# Design review: a minibinder for 6-carboxy-5,6,7,8-tetrahydropterin synthase

Target, the Robiginitomaculaceae enzyme or one domain of it: MAAYLEIEKDFQFEAAHYFGHPDANDLFKHIHGHSFTGKVIVRGDAQSDKGWIRDLWKIETLVKEVVEPLDHSLLNNIEGLEQPALEQIAMWIFERLSLKLPGLICVEVGRPTCGERARYCVLPDSSVT

Starting binder, 89 residues: QEKRELRKIKKQAKSLQKSFKKLAKQYKRKSKKSSSSNKPEFRHASTYLRVLLLNLQYYLEEGDLKEAKRYLKEAKKYDKKLRKLLKRQ

Modelled complex:
């Protein structure tokens, strides 16, 4: 059994969204604002002889950069979030973090006032520890 | 000896990175023409390949031959998977 360490970084943002394809004249009636919360989970190999886990400052910086365009936005106007279900938002964040954040395994996004959360997890299989 | 193996893996990793960029461009072009039923499968597989390649780069920089070999093997598998998925679209 290989040991590993996990680090979680919480984030939050405020955004609006709508579902479906409302008439442009009625769009305002369909827009809903929410506070979103989430977490990013990064895994490191505890058997590494480096003696350090992933750099928390780098994780925090990257998460802020990815989340910043979501904050105070209408999500539907963001490329890739035209239908911004929670699971789509989680995948969108994961995909952008996966460009620069080694060890990334999971992104969770939720709407606390609605009691809803979605996770997108990409876990290595047993051939990659 | 390990240095030679790591250099060989690094070269293969660069080749896979080029392949992935090309596949991603082809997918983006094809997805504009179609709402293909394999879009979710391609999206998830491409995300996994991206994760594999980034971790491969990380372990190559660490000089960790064991982990680099494991990530390279899996990355080659998913490169082939993406090629198959793109042909079906």
């Amino acid at each position: 059994m290989a040991a590993y360490l996990e680090i979680e970084k919480d984030f939050q943002f405020e955004a609006a969204h709508y579902f479906g394809h409302p008439d442009a004249n009625d769009l305002f009636k369909h827009i809903h604002g929410h506070s979103f919360t989430g977490k990013v989970i990064v895994r490191g190999d505890a058997q590494s002889d480096k003696g350090w886990i992933r750099d928390l400052w780098k994780i925090e910086t990257l998460v802020k950069e990815v989340v910043e365009p979501l904050d105070h936005s209408l999500l539907n106007n963001i490329e890739g979030l035209e239908q911004p279900a929670l699971e789509q938002i989680a995948m969108w964040i994961f995909e952008r973090l996966s460009l620069k954040l080694p060890g990334l395994i999971c992104v969770e996004v939720g709407r606390p006032t609605c009691g809803e959360r979605a996770r997108y997890c990409v876990l290595p299989d047993s051939s990659v520890t | 000896q390990e240095k030679r193996e790591l250099r060989k893996i690094k070269k293969q990793a660069k080749s896979l990175q080029k392949s992935f960029k090309k596949l991603a461009k082809q997918y983006k072009r094809k997805s504009k023409k179609s709402s293909s039923s394999n879009k979710p499968e391609f999206r998830h597989a491409s995300t996994y390949l991206r994760v594999l390649l980034l971790n491969l780069q990380y372990y190559l920089e660490e000089g960790d031959l064991k982990e680099a070999k494991r990530y390279l093997k899996e990355a080659k598998k998913y490169d082939k998977k993406l090629r198959k998925l793109l042909k079906r679209q």

The starting binder lays its second helix across the target's Gln88–Leu99 helix, the following loop, and a strand carrying Tyr120 and Val122. Its third helix lies beside the target's C-terminal tail. All structures and effects on binding described here are computed, not measured. Each trial modifies the baseline, meaning the best design so far.

## Trial 1: Leu54Tyr

Binder Leu54, in the second helix, rests against target Lys100, Leu101 and Pro102. With tyrosine there, the design is far inferior by the score. No reliable complex is predicted, perhaps because the ring is too bulky to fit beside this loop.

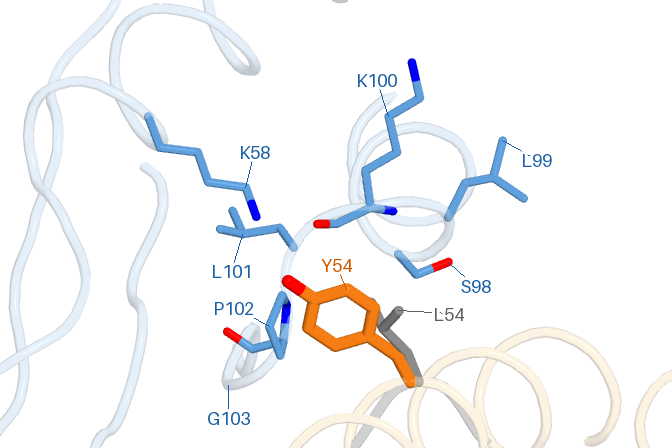
Leu54Tyr overlaid on the baseline pose near target Lys100 to Pro102, with the old side chain gray, the new one orange and target residues blue. Dashes in these pictures mark polar contacts in a single prediction; the text counts only contacts that most of the models share.

## Trial 2: Arg50Met, Leu54Gly and Arg70Lys

Besides Leu54, this trial changes binder Arg50, which hydrogen-bonds to target Ser98 and contacts Leu99, and third-helix Arg70, which grazes the target's tail. The score rates the variant far inferior. Its placement is uncertain. Losing a hydrogen bond or loosening the helix with glycine could each contribute.

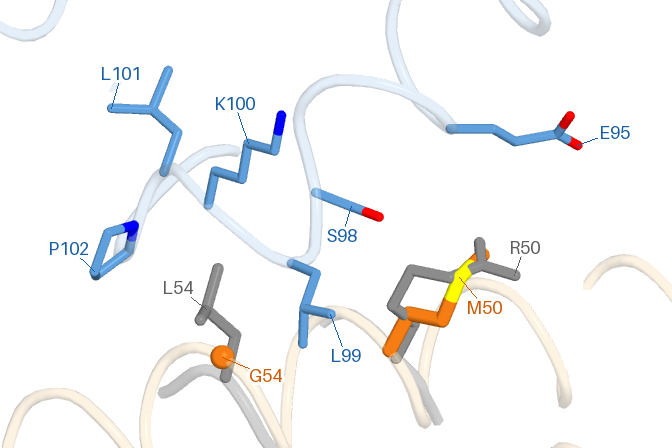
Leu54Gly and Arg50Met beside target Ser98 to Pro102.

## Trial 3: His44Asn and Arg70Lys

Binder His44, in the second helix, lies against target Tyr120 and hydrogen-bonds to it, while Arg70 is peripheral. Changing both gives an inferior score. No dependable pose emerges, and neither change can be blamed alone.

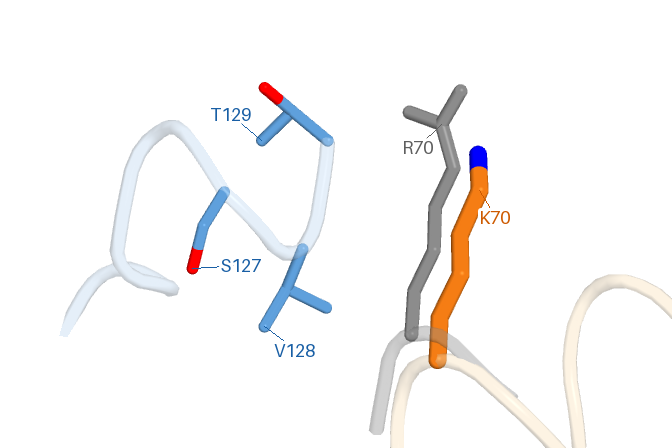
Arg70Lys near target Ser127, Val128 and Thr129.

## Trial 4: Asn55Arg

From the second helix, binder Asn55 hydrogen-bonds to the backbone of target Gly103. Arginine proves far inferior by the score. The binder has no convincing placement, suggesting that a long, charged side chain cannot replace a short amide this close to the target backbone.

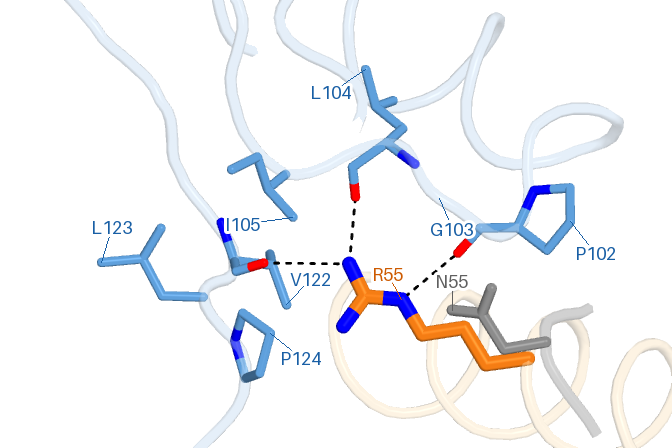
Asn55Arg near target Gly103, Leu104 and Pro124.

## Trial 5: Leu54Ser

Serine replaces the binder leucine lying against target Lys100 to Pro102. The design is superior by the score and becomes the baseline. Ser54 hydrogen-bonds to the backbone of target Ser98 and touches Leu99 and Pro102. Binder Arg50 gains a bond to the target's Glu95 backbone, and binder Leu53 meets target Leu99. A small polar side chain probably lets the helices settle closer.

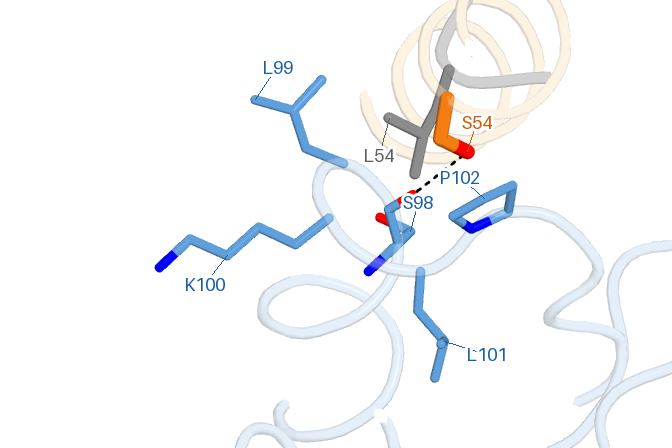
Leu54Ser beside target Ser98, Leu99 and Pro102.

## Trial 6: Pro40Met and Thr47Ala

In the binder's second helix, Pro40 makes no lasting contact, while Thr47 touches target Phe94, Glu95 and Tyr120. The pair of changes is superior by the score, and both carry forward. Met40 reaches target Met91, and Ala47 retains only Tyr120. Binder Tyr48 gains a hydrogen bond to the target's Asp125 backbone, and binder Val51 meets target Pro124. Added hydrophobic contact, a more regular helix or reduced crowding may be responsible.

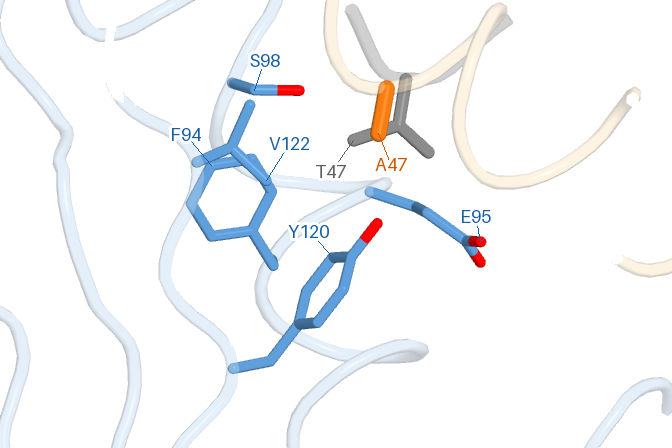
Thr47Ala among target Phe94, Glu95 and Tyr120.

## Trial 7: Ala47Arg, Arg50Glu and Glu67Asp

Binder Ala47 touches target Tyr120, Arg50 engages target Glu95, Ser98 and Leu99, and third-helix Glu67 has no regular partner. By the score, this combination is far inferior. It docks unreliably. Arginine may overcrowd position 47, and glutamate at 50 may repel target Glu95.

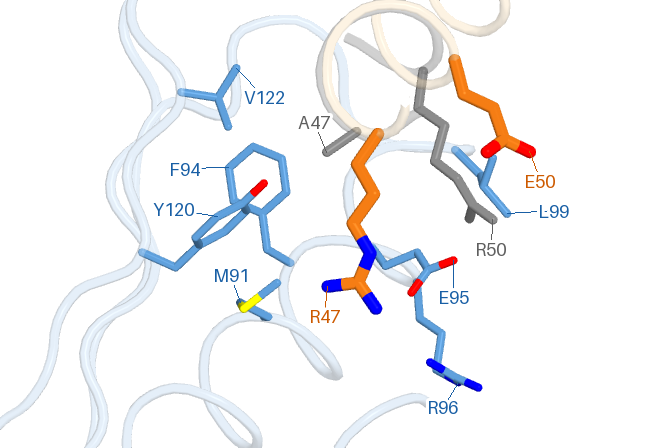
Ala47Arg and Arg50Glu near target Glu95, Leu99 and Tyr120.

## Trial 8: Arg50Lys, Ser54Asp and Arg70His

Binder Arg50 and Ser54 bond to the target backbone at Glu95 and Ser98 respectively, whereas Arg70 now lacks a persistent contact. The result is a far inferior score, with no trustworthy pose. Charged aspartate cannot donate a hydrogen bond as serine does, which is one possible cause among these changes.

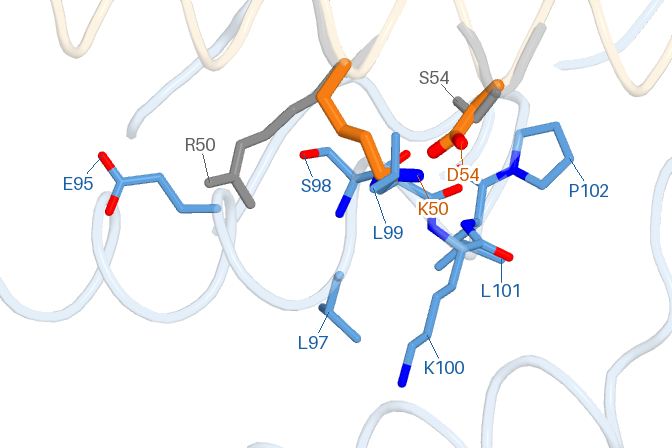
Ser54Asp and Arg50Lys overlaid on the baseline pose near target Glu95, Ser98 and Leu99.

## Trial 9: Ser37Lys

Binder Ser37 sits early in the second helix, off the interface. Lysine leaves the score about level, and the baseline stands. It finds no partner either, which probably explains the indifference, although binder Arg50 stops touching target Ser98.

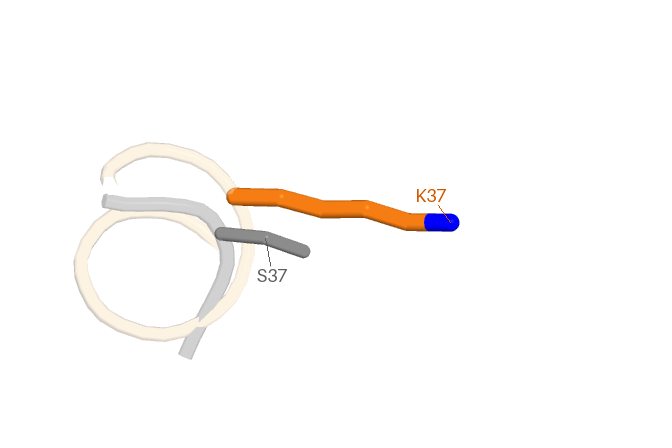
Ser37Lys, with no target residue close enough to draw.

## Trial 10: Tyr48Trp and Tyr71Phe

Binder Tyr48 contacts target Val122 and Pro124 and bonds to the Asp125 backbone. Third-helix Tyr71 also touches target Pro124. The variant is inferior by the score. Trp48 covers target Val122 to Pro124 without the hydrogen bond, Phe71 disengages, and binder Arg50 loses its backbone bond. These losses may add up, but none is isolated.

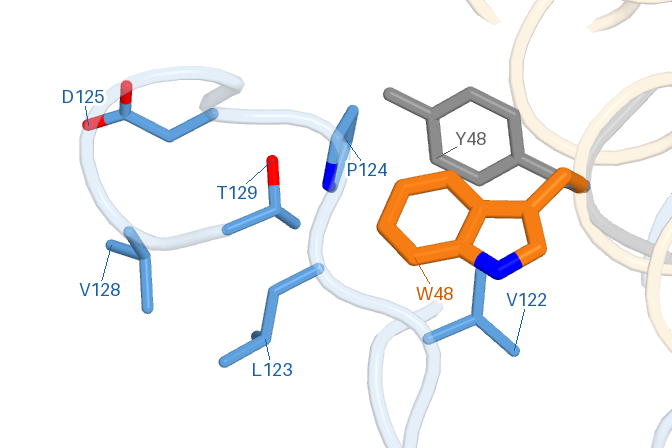
Tyr48Trp beside target Val122 to Asp125.

## Trial 11: Arg50Phe, Asn55Met and Arg70Met

Hydrophobic residues replace binder Arg50 and Asn55, which bond to the target backbone at Glu95 and Gly103, and the unengaged Arg70. This design scores as far inferior. Its position on the target is unresolved, plausibly because neither Phe50 nor Met55 can supply those bonds.

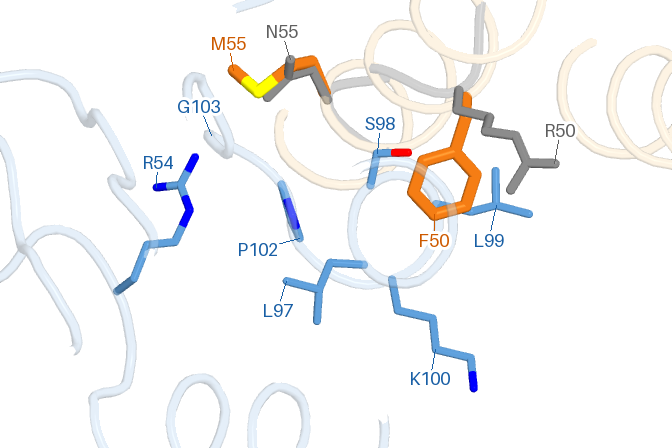
Arg50Phe and Asn55Met overlaid on the baseline pose near target Ser98, Leu99 and Gly103.

## Trial 12: Ser36Ala and Ser54Thr

Binder Ser36, in the second helix, is off the interface, while Ser54 bonds to the target's Ser98 backbone. The score is essentially unchanged, so neither change is kept. Thr54 bonds to the backbones of target Ser98 and Leu99 and touches Lys100 to Pro102. That gain may be offset as binder Arg50 loses its backbone bond and Val51 leaves target Val122 and Pro124.

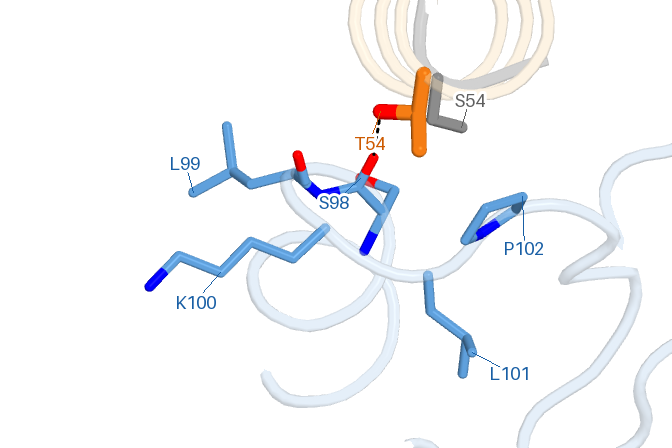
Ser54Thr beside target Ser98 to Pro102.

## Trial 13: Arg43Met

Binder Arg43, in the second helix, forms a salt bridge with target Glu95, hydrogen-bonds to Gln88 and lies against Met91. Methionine makes the design far inferior by the score. No credible pose remains. Since methionine offers length but neither charge nor a hydrogen-bond donor, arginine's polar tip appears to be an anchor.

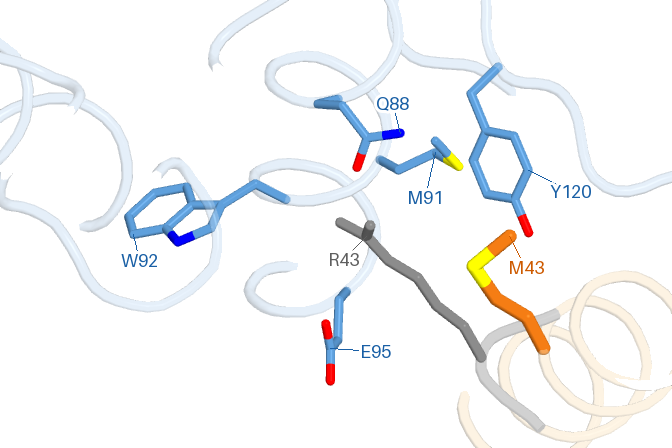
Arg43Met among target Gln88, Met91 and Glu95.

## Trial 14: His44Met

Methionine replaces the binder histidine bonded to target Tyr120. The score marks it inferior. Met44 only brushes that tyrosine, and binder Tyr48 loses its hold on target Pro124 and Asp125. The Tyr120 hydroxyl probably prefers a polar partner.

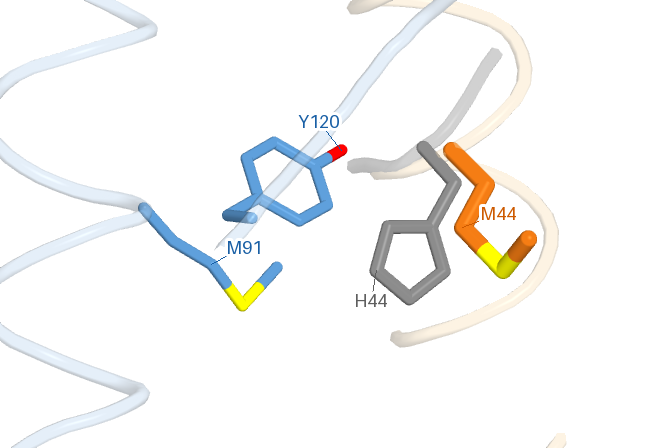
His44Met near target Met91 and Tyr120.

## Trial 15: Leu52Asn, Arg70Lys and Tyr78Phe

Binder Leu52, in the second helix, and Arg70 and Tyr78, in the third, all lack lasting target contacts. Together the changes are superior by the score and enter the baseline. Asn52 grazes target Pro124, Lys70 grazes target Asp125, and Phe78 remains unengaged. Binder Tyr48 and Arg50 lose their backbone bonds, and Tyr48 leaves target Pro124. The contacts do not explain the improvement.

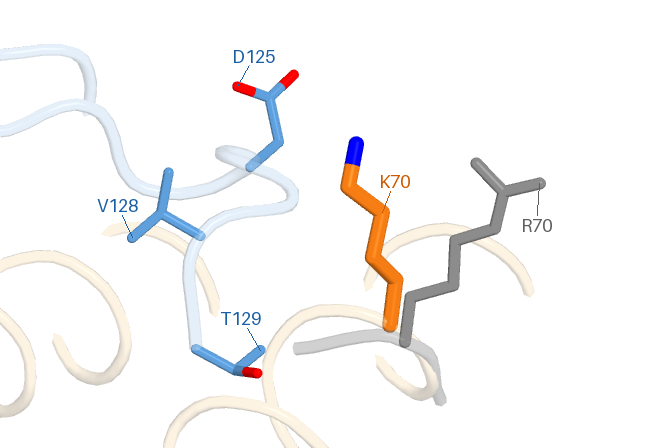
Arg70Lys near target Asp125, Val128 and Thr129.

## Trial 16: Gln26Glu and Gln89Ala

Neither Gln26, in the binder's first helix, nor its terminal Gln89 holds the target. The variant roughly ties on the score and is not adopted. Both positions stay off the interface, a likely reason, though binder Met40 loses contact with target Met91.

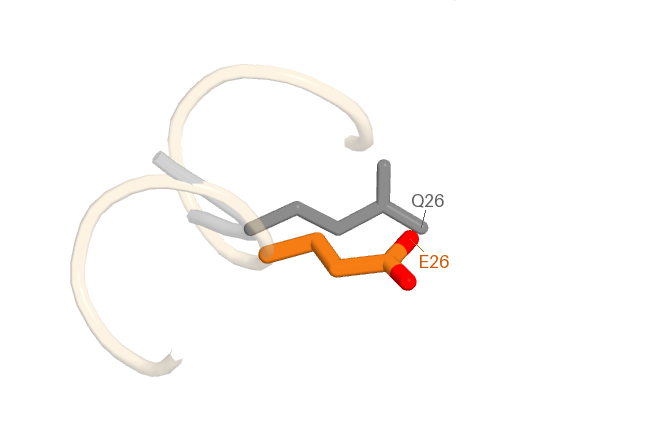
Gln26Glu, with no target residue in drawing range.

## Trial 17: His44Asn

Binder His44 still touches and bonds to target Tyr120. Asparagine scores about the same, and histidine stays. Asn44 preserves the hydrogen bond, which may be why it is tolerated better than methionine. Asn44 and Lys70 also occur together in the inferior trial 3, so their effect seems to depend on the surrounding design.

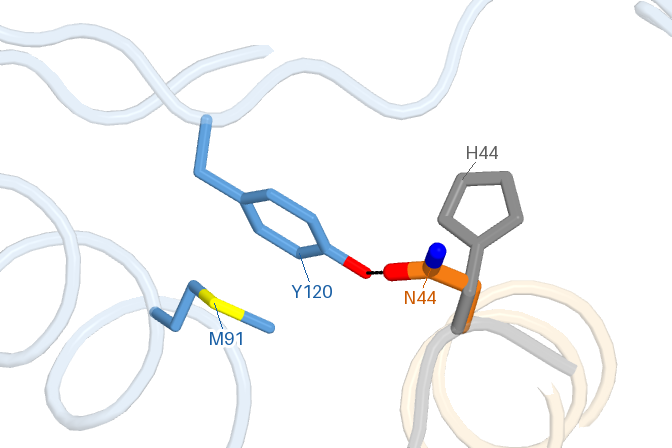
His44Asn near target Met91 and Tyr120.

## Trial 18: Arg43Lys and Glu62Gln

Toward opposite ends of the second helix, binder Arg43 and Glu62 form salt bridges with target Glu95 and Lys50 respectively. Replacing both is inferior by the score. Lys43 only skims target Gln88, Met91 and Tyr120, and Gln62 hardly reaches target Lys50. The lost bridges are the likely cost, in unknown shares.

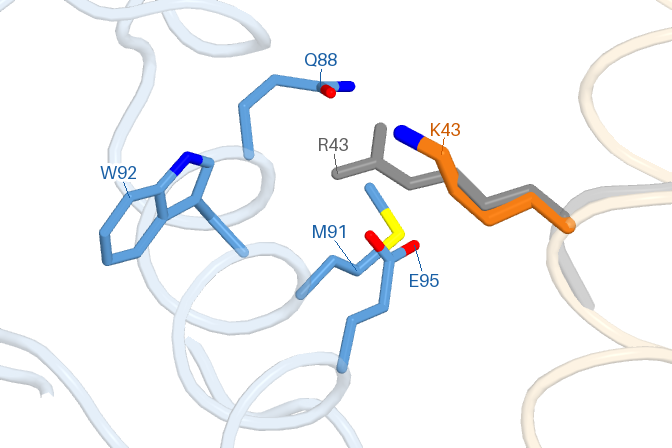
Arg43Lys among target Gln88, Met91 and Glu95.

## The resulting design

The best design comes from trial 15 and is far superior to the start by the score, with a confidently predicted interface. It carries Pro40Met, Thr47Ala, Leu52Asn, Leu54Ser, Arg70Lys and Tyr78Phe.

Final binder: QEKRELRKIKKQAKSLQKSFKKLAKQYKRKSKKSSSSNKMEFRHASAYLRVNLSNLQYYLEEGDLKEAKKYLKEAKKFDKKLRKLLKRQ

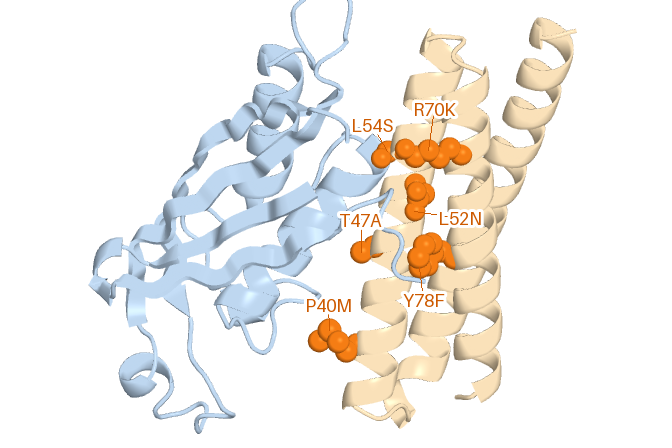
The final complex, with the target pale blue, the binder pale orange and side chains that differ from the start as orange spheres.

## What this target wants

The predictions favor a helix with well-placed polar side chains. Binder Arg43 pairs with target Glu95 and Gln88, and binder Asn55 bonds to the target's Gly103 backbone. Position 54 suits a small hydroxyl, serine or threonine, facing the target's Ser98 backbone. Position 44 suits a hydrogen-bond partner for target Tyr120: histidine or, in the final design, asparagine.

Modelled packing surrounds these anchors. Binder Met40 meets target Met91, Ala47 meets target Tyr120, and Arg50 and Leu53 meet target Leu99. Binder Tyr48, Val51 and Tyr71 cover the target's Phe94, Val122 and Pro124, while Tyr58 lies against target Arg54 and Pro102. Binder Glu62 and Lys28 add salt bridges to target Lys50 and Glu79. None of these supporting positions is tested alone.

Single changes argue against tyrosine at binder position 54, arginine at 55 and methionine at 43 or 44. Less directly, the predictions favor keeping Arg50 and a small residue at 47, and avoiding glycine or aspartate at 54, since that evidence comes only from combined changes.